# Tuning an antibody Fv against a DUF1844 domain-containing protein

The starting design is an antibody Fv that sits across a helix and neighbouring loops of its target, a DUF1844 domain-containing protein.

Target: MADQPQITFTLFVLSLAASAEIHLGSLPPPGSDKPQPPNLKAASHLIEVLAMLKDKTSGNLDEDEERRVDSVLYDLRLRFVEASGGEKRVVEP

Starting design: VH: EVQLQQSGPELVRPGASMKISCKASGYTITSYSMNWVKQSHGKNLEWIGLIIPRYDYTSYNQKFKGKATLTVDKSSSTAYMELLSLTSEDSAVYYCARGAIYSLNSNYLKYWGQGTTLTVSS VL: QAVVTQESALTTSPGETVTLTCRSSTGAITTSDGVNWVQEKPDHLFTGLIGGTSIRLPGVPARFSGSLIGDKAALTITGAQTEDEAIYFCALNINFNFVFGGGTKLTVL

Here is the predicted structure of the unmutated complex.
Amino acid sequence: MADQPQITFTLFVLSLAASAEIHLGSLPPPGSDKPQPPNLKAASHLIEVLAMLKDKTSGNLDEDEERRVDSVLYDLRLRFVEASGGEKRVVEP
Amino acid sequence: EVQLQQSGPELVRPGASMKISCKASGYTITSYSMNWVKQSHGKNLEWIGLIIPRYDYTSYNQKFKGKATLTVDKSSSTAYMELLSLTSEDSAVYYCARGAIYSLNSNYLKYWGQGTTLTVSS
Amino acid sequence: QAVVTQESALTTSPGETVTLTCRSSTGAITTSDGVNWVQEKPDHLFTGLIGGTSIRLPGVPARFSGSLIGDKAALTITGAQTEDEAIYFCALNINFNFVFGGGTKLTVL
């Protein structure tokens, strides 16, 4: 099996990001042309998985990998807030 | 209806470069990948690579690294493949094909372009 | 890289059931190989039929089915029609990569 195509960190991160976006309602699920209503619990779990992967790989990513996972997490968290009702006021300082 | 309309046949000289276009319609280009396939001698298929417009990500078959460059113009819903330093071995029919971005091994190529015949001749 | 092997040609008749097979040089094909089946009709007309080993793609007639049989992947056409005369390629789909077989020319007489 040494001559099988190899997974890369970036490819794995992107596959997880796409799954989270399906649950956020920004991508249609496989076999459909229409996005589904958000499943915020599932989206939150996938964002948490990505955050855990970033933590566990700290110090072992090249610059492109690190920039990619950071960008993906930032974008997913922003879309999560938007999908959860978006414009709710945050009570804080 | 999903359609992938490719640019017409090309006759080019060895050493030149050329770019094949693939215009997508009937779906949102940023929700899918675009794959490129080479058909040699009217039979053998080889996967060249893919582009994922949503993430500005490309991946290539090792055989085609340095030979092919994949790009996309999101505003025109058009994917491109540029082939460099052409030789007679690059003479083939080239296809674009829509794929998914959701799974590592559940991808499928339902919709294909009509093909672009490239002839490299002195 | 895997070498994917298919029958070079098969002949069937309208109404018959025919099975095309796909074999990998690297071992038994499993569901993790993400097998695809694509059809090429004359003048480079390609369409995907099956993905993920057995999932019929939208608009594909019910007579087409995908499965695993022993160490091989299989495309079965139940009740072949004259319009099914075509070349059929299998492909392994691993980590977004595709590795195509050599194609089977199906003749329907």

All structures and binding changes here are computed predictions, and none has been measured. Numbering runs sequentially along each chain; H: and L: mark the binder's heavy and light chains, and target residues have no prefix.

In CDR-H2, H:Y55 and H:Y57 lie along the helix, and H:R54 forms a salt bridge with E21. CDR-H3 places H:L104 against I7, L11 and S15, while H:I101 and H:Y102 meet the loop around L27. H:Y32 hydrogen-bonds to D33, and CDR-L3 covers P5, I7 and L11.

## Trial 1: H:Y55F + H:Y57D

Following H:Y55F + H:Y57D, predicted affinity stays about level with the start. The pose shifts: H:F55 loses the tyrosine's hydrogen bonds and settles against T10, L14, R68 and V72. H:D57 gives up L11 and L14 but forms a salt bridge with R68, which may compensate. The start remains the running best.

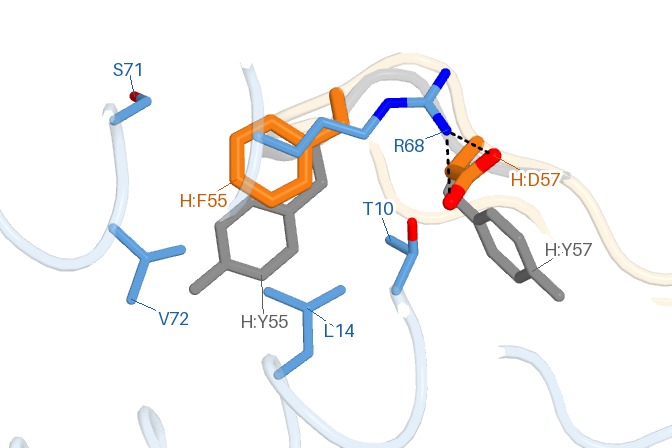
H:Y55F + H:Y57D near T10, L14 and R68, with the old binder overlaid on the new pose, old side chains gray, new ones orange and target residues blue. The close-ups each come from a single predicted structure, whose polar contacts are dashed; the description keeps to bonds found in a majority of the models.

## Trial 2: H:R54M + H:Y57R + L:I94F

If the binder takes on H:R54M + H:Y57R + L:I94F, its engagement will likely be severely impaired. No reliable pose emerges. Methionine cannot keep the E21 salt bridge, and arginine may suit L11 and L14 poorly, but neither effect can be separated from the light-chain change beside P5.

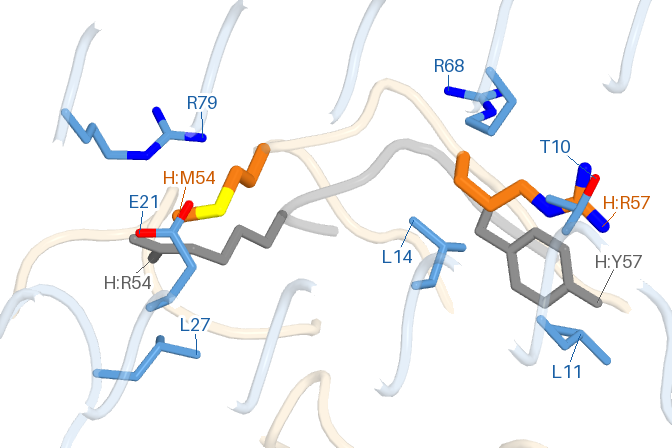
H:R54M + H:Y57R, shown with L11, L14 and E21.

## Trial 3: H:I101D + L:T26W + L:F96P

With H:I101D + L:T26W + L:F96P included, the binder is expected to underperform the running best. H:D101 only grazes L27, where isoleucine packed, so a charge may be unwelcome beside this leucine. L:P96 still meets L11, and L:W26 stays peripheral.

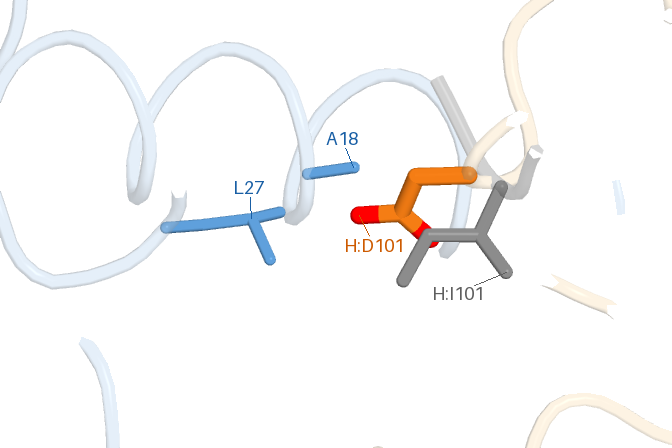
H:I101D beside A18 and L27.

## Trial 4: H:Y55N + H:Y57R

In the predictions, H:Y55N + H:Y57R appears highly detrimental to binding. Both rings that covered the helix around L14 are gone. Lost packing is a plausible cause, though the variant cannot be placed with confidence.

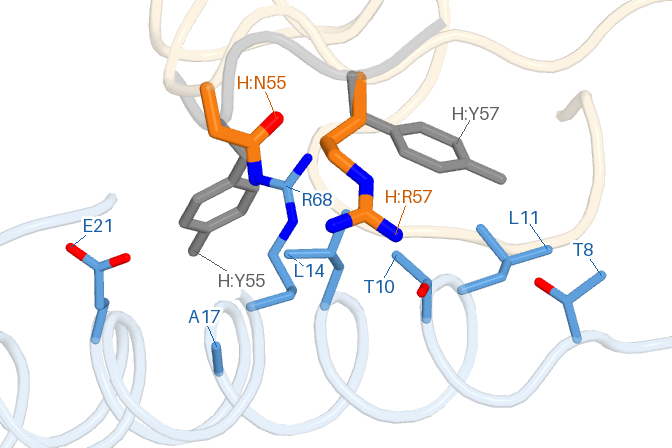
H:Y55N + H:Y57R overlaid on the earlier pose, near L14, E21 and R68.

## Trial 5: H:Y57K + H:I101V + H:Y108E

Swap in H:Y57K + H:I101V + H:Y108E and predicted binding ends up much like that of the running best. H:K57 keeps L14 but loses T10 and L11, while H:V101 still meets L27. New hydrogen bonds, from H:E108 to the G31 backbone and H:Y111 to D33, may offset the loss. The mutations are not kept.

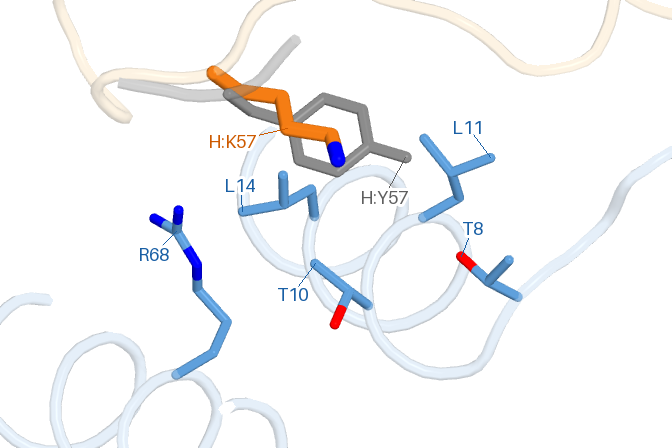
H:Y57K near T10, L11 and L14.

## Trial 6: H:Y57K + L:F96Y

Basically, H:Y57K + L:F96Y pushes predicted binding downward. The lysine again loses L11, while L:Y96 touches it as phenylalanine did. Since lysine was tolerated in trial 5, either it lacks compensation here or the added hydroxyl is costly.

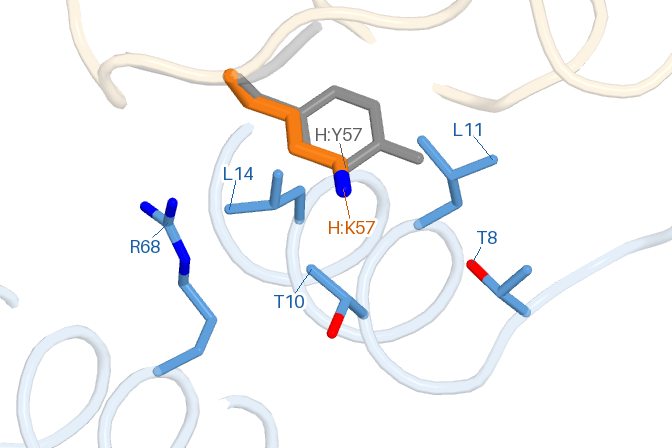
H:Y57K with T10, L11, L14 and R68.

## Trial 7: H:I101T + H:L104F

Following H:I101T + H:L104F, predicted affinity increases over the running best. H:F104 retains I7, L11 and S15, reaches F12, and adds a backbone hydrogen bond to S15. H:T101 loosens its hold on L27. The larger ring plausibly fills this hydrophobic patch better, though neither mutation is tested alone. Both carry forward.

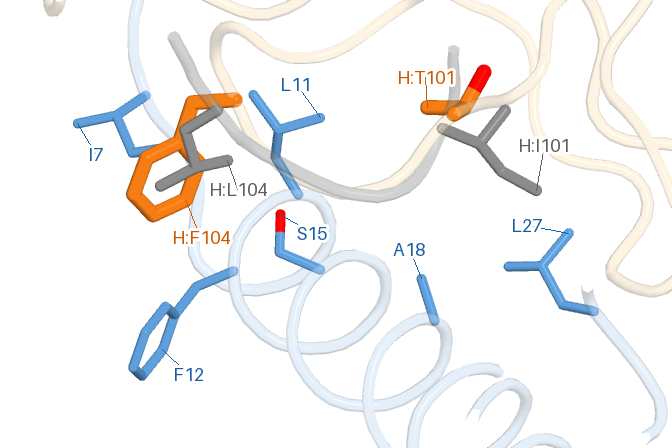
H:I101T + H:L104F among I7, L11, F12, S15 and L27.

## Trial 8: H:Y32F + L:N95I + L:F96N

If the binder takes on H:Y32F + L:N95I + L:F96N, its engagement will likely be enhanced. H:F32 keeps P28 and exchanges L27 for D33. L:I95 gives up a hydrogen bond to the P5 backbone but offers P5 and I7 a nonpolar surface, which may suit them better. Both light-chain positions ease away from L11. All three mutations join the running best.

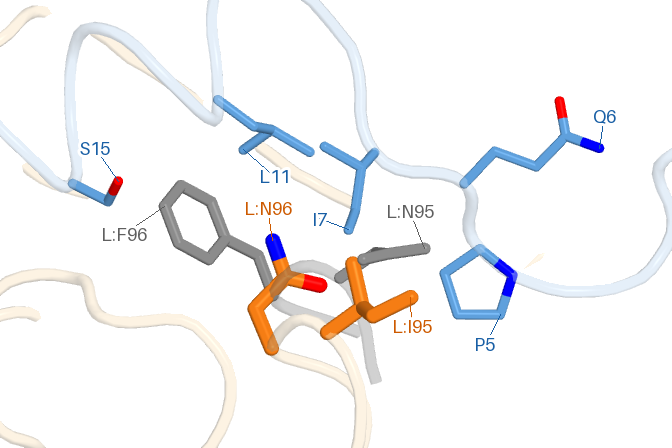
L:N95I + L:F96N near P5, I7 and L11.

## Trial 9: H:A100S + H:Y108F

With H:A100S + H:Y108F included, the binder is expected to outbind the running best. H:S100 touches P30 less than alanine did, and H:F108 keeps the tyrosine's contacts with P30 and G31. H:R54 regains a hydrogen bond to the S26 backbone, but the local contacts do not explain the gain. Both mutations are kept.

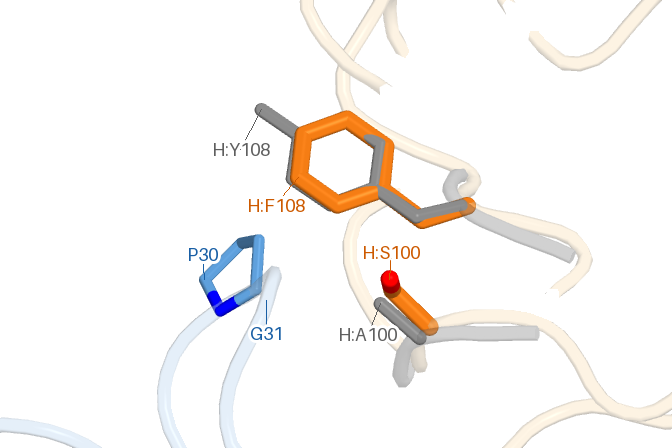
H:A100S + H:Y108F beside P30 and G31.

## Trial 10: H:S100G + H:F104E + H:F108Q

As modelled, H:S100G + H:F104E + H:F108Q appears strongly detrimental to binding. H:E104 abandons I7, L11 and F12, H:Q108 only brushes P30 and G31, and H:G100 makes no lasting contact. Replacing both rings with polar side chains probably strips CDR-H3 of important packing.

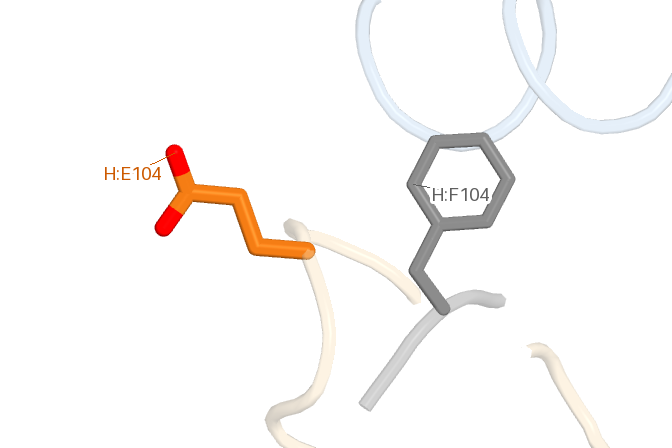
H:F104E, with the old binder overlaid on the new pose.

## Trial 11: H:F104T + L:P58Y

Swap in H:F104T + L:P58Y and the design ends up a weaker predicted binder. Threonine seems too short for the patch phenylalanine filled, and merely grazes I7. In CDR-L2, L:Y58 also loses the proline's close contact with D33.

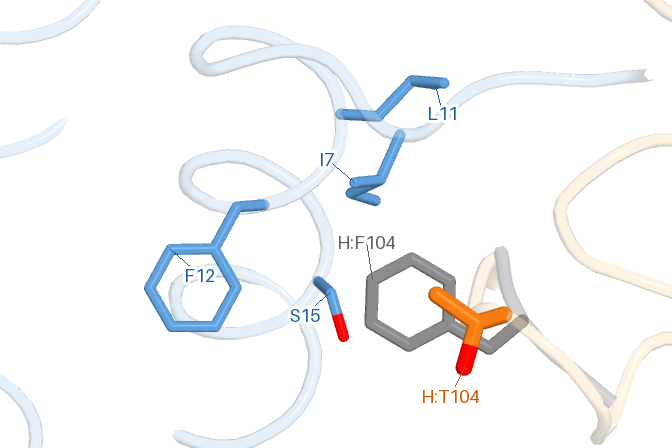
H:F104T facing I7, L11, F12 and S15.

## Trial 12: H:F104L + L:I95N

H:F104L + L:I95N pushes predicted binding sharply downward. Both restore starting residues: H:L104 holds only L11, and L:N95 lets go of P5, Q6 and I7. This suggests that the phenylalanine and isoleucine together secure the target's N-terminal region.

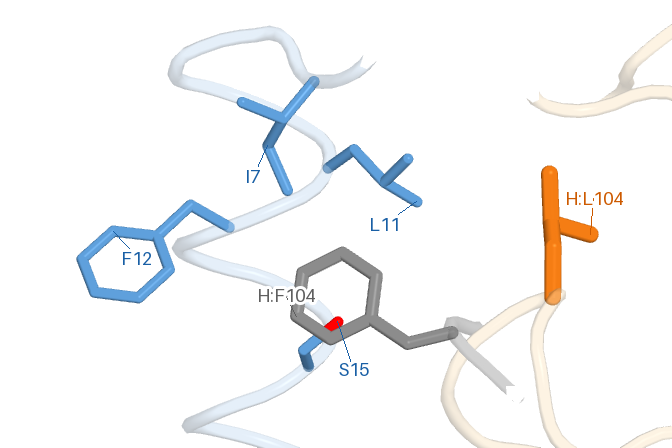
H:F104L facing I7, L11, F12 and S15.

## Trial 13: H:Y55F + H:S100T + H:F108W

Following H:Y55F + H:S100T + H:F108W, predicted affinity decreases relative to the running best. H:F55 keeps its packing but loses hydrogen bonds to E21 and the A18 backbone. The other two positions keep their contacts, making the missing hydroxyl the likeliest cause. In trial 1, the shifted pose may have masked that cost.

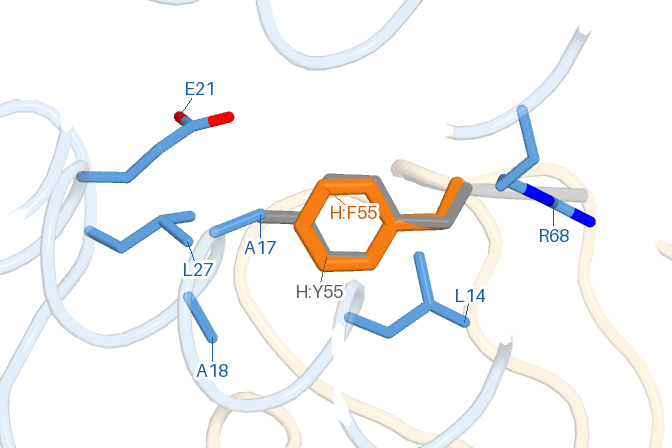
H:Y55F near L14, A18 and E21.

## Trial 14: H:F32Y + H:F108L

If the binder takes on H:F32Y + H:F108L, its engagement will likely be impaired. H:Y32 trades D33 for a hydrogen bond to the S32 backbone, H:L108 loses G31, and H:S31 leaves P28. The new bond apparently cannot repay the thinner packing on this loop.

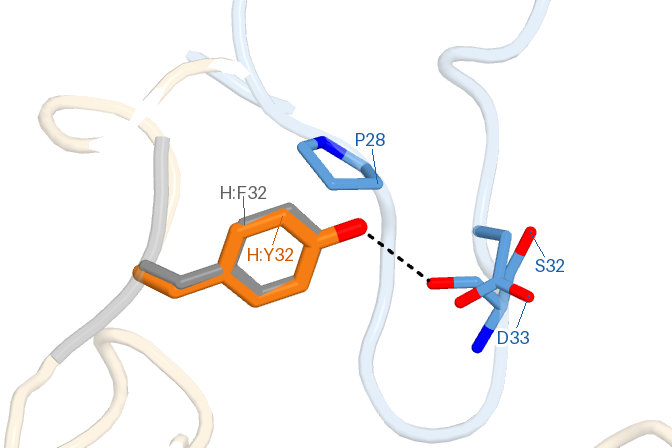
H:F32Y beside P28, S32 and D33.

## Trial 15: H:Y57F + L:N97D

With H:Y57F + L:N97D included, the binder is expected to track the running best closely. H:F57 still covers T10, L11 and L14, suggesting that this hydroxyl is dispensable, and L:D97 stays against P5. Neither mutation is kept.

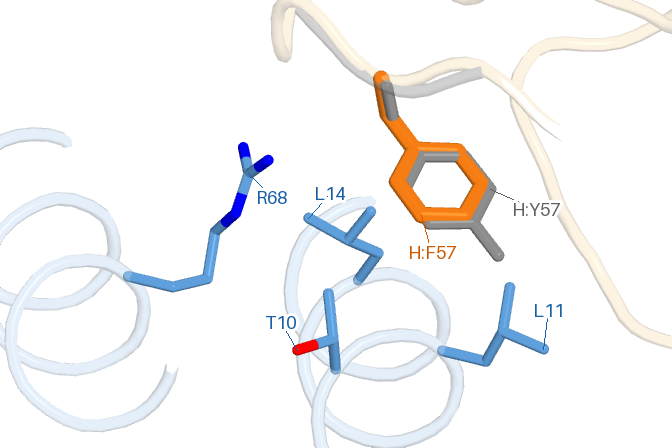
H:Y57F near T10, L11 and L14.

## Trial 16: H:F32L + H:R54Y

In the predictions, H:F32L + H:R54Y appears very harmful to binding. H:L32 loses P28 and D33. H:Y54 turns to D75 and R79, giving up the E21 salt bridge, while H:Y55 loses A18. The new contacts seem a poor substitute, though either mutation could dominate.

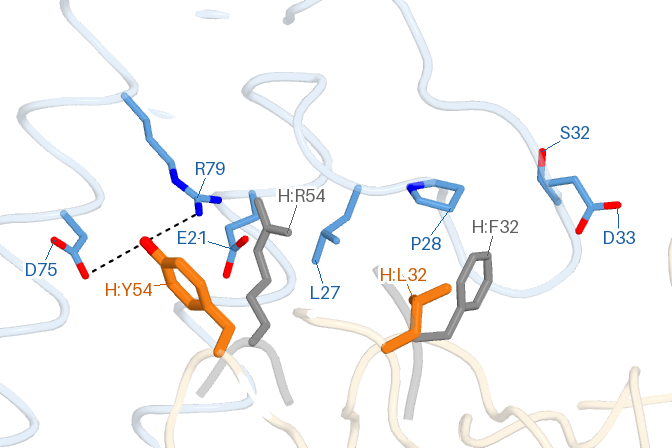
H:F32L + H:R54Y with E21, P28, D33, D75 and R79.

## What this target wants

The overall best design comes from trial 9 and carries H:Y32F + H:A100S + H:I101T + H:L104F + H:Y108F + L:N95I + L:F96N. It is predicted to bind far better than the start, with a confidently modelled interface.

Final design: VH: EVQLQQSGPELVRPGASMKISCKASGYTITSFSMNWVKQSHGKNLEWIGLIIPRYDYTSYNQKFKGKATLTVDKSSSTAYMELLSLTSEDSAVYYCARGSTYSFNSNFLKYWGQGTTLTVSS VL: QAVVTQESALTTSPGETVTLTCRSSTGAITTSDGVNWVQEKPDHLFTGLIGGTSIRLPGVPARFSGSLIGDKAALTITGAQTEDEAIYFCALNIINNFVFGGGTKLTVL

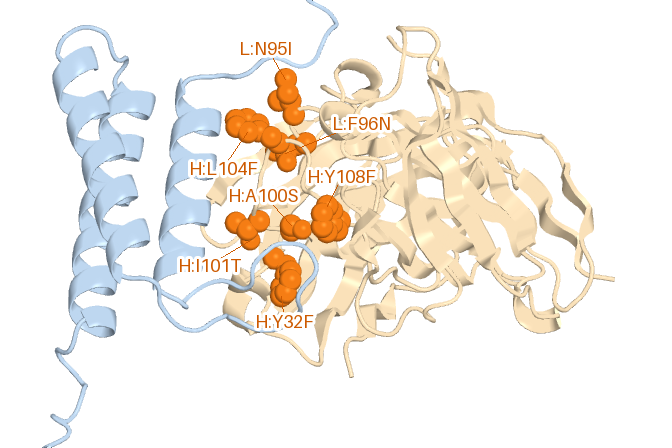
The final complex, with the target pale blue, the binder pale orange and mutated side chains as orange spheres.

The predictions favor hydrophobic cover near the target's N-terminus, with H:F104 on I7, L11 and F12, and L:I95 on P5 and I7. Along the helix, they favor the charge of H:R54 and the hydroxyl of H:Y55 as partners for E21, while either tyrosine or phenylalanine serves at H:57. On the loop from P28 to D33, they favor phenylalanine at H:32 and H:108, alongside the unchanged H:Y102.

Because every trial combines mutations, these preferences are inferences. They argue against smaller or polar residues at H:104, aliphatic replacements for the rings on the loop, arginine at H:57, aspartate at H:101, and giving up the bonds to E21.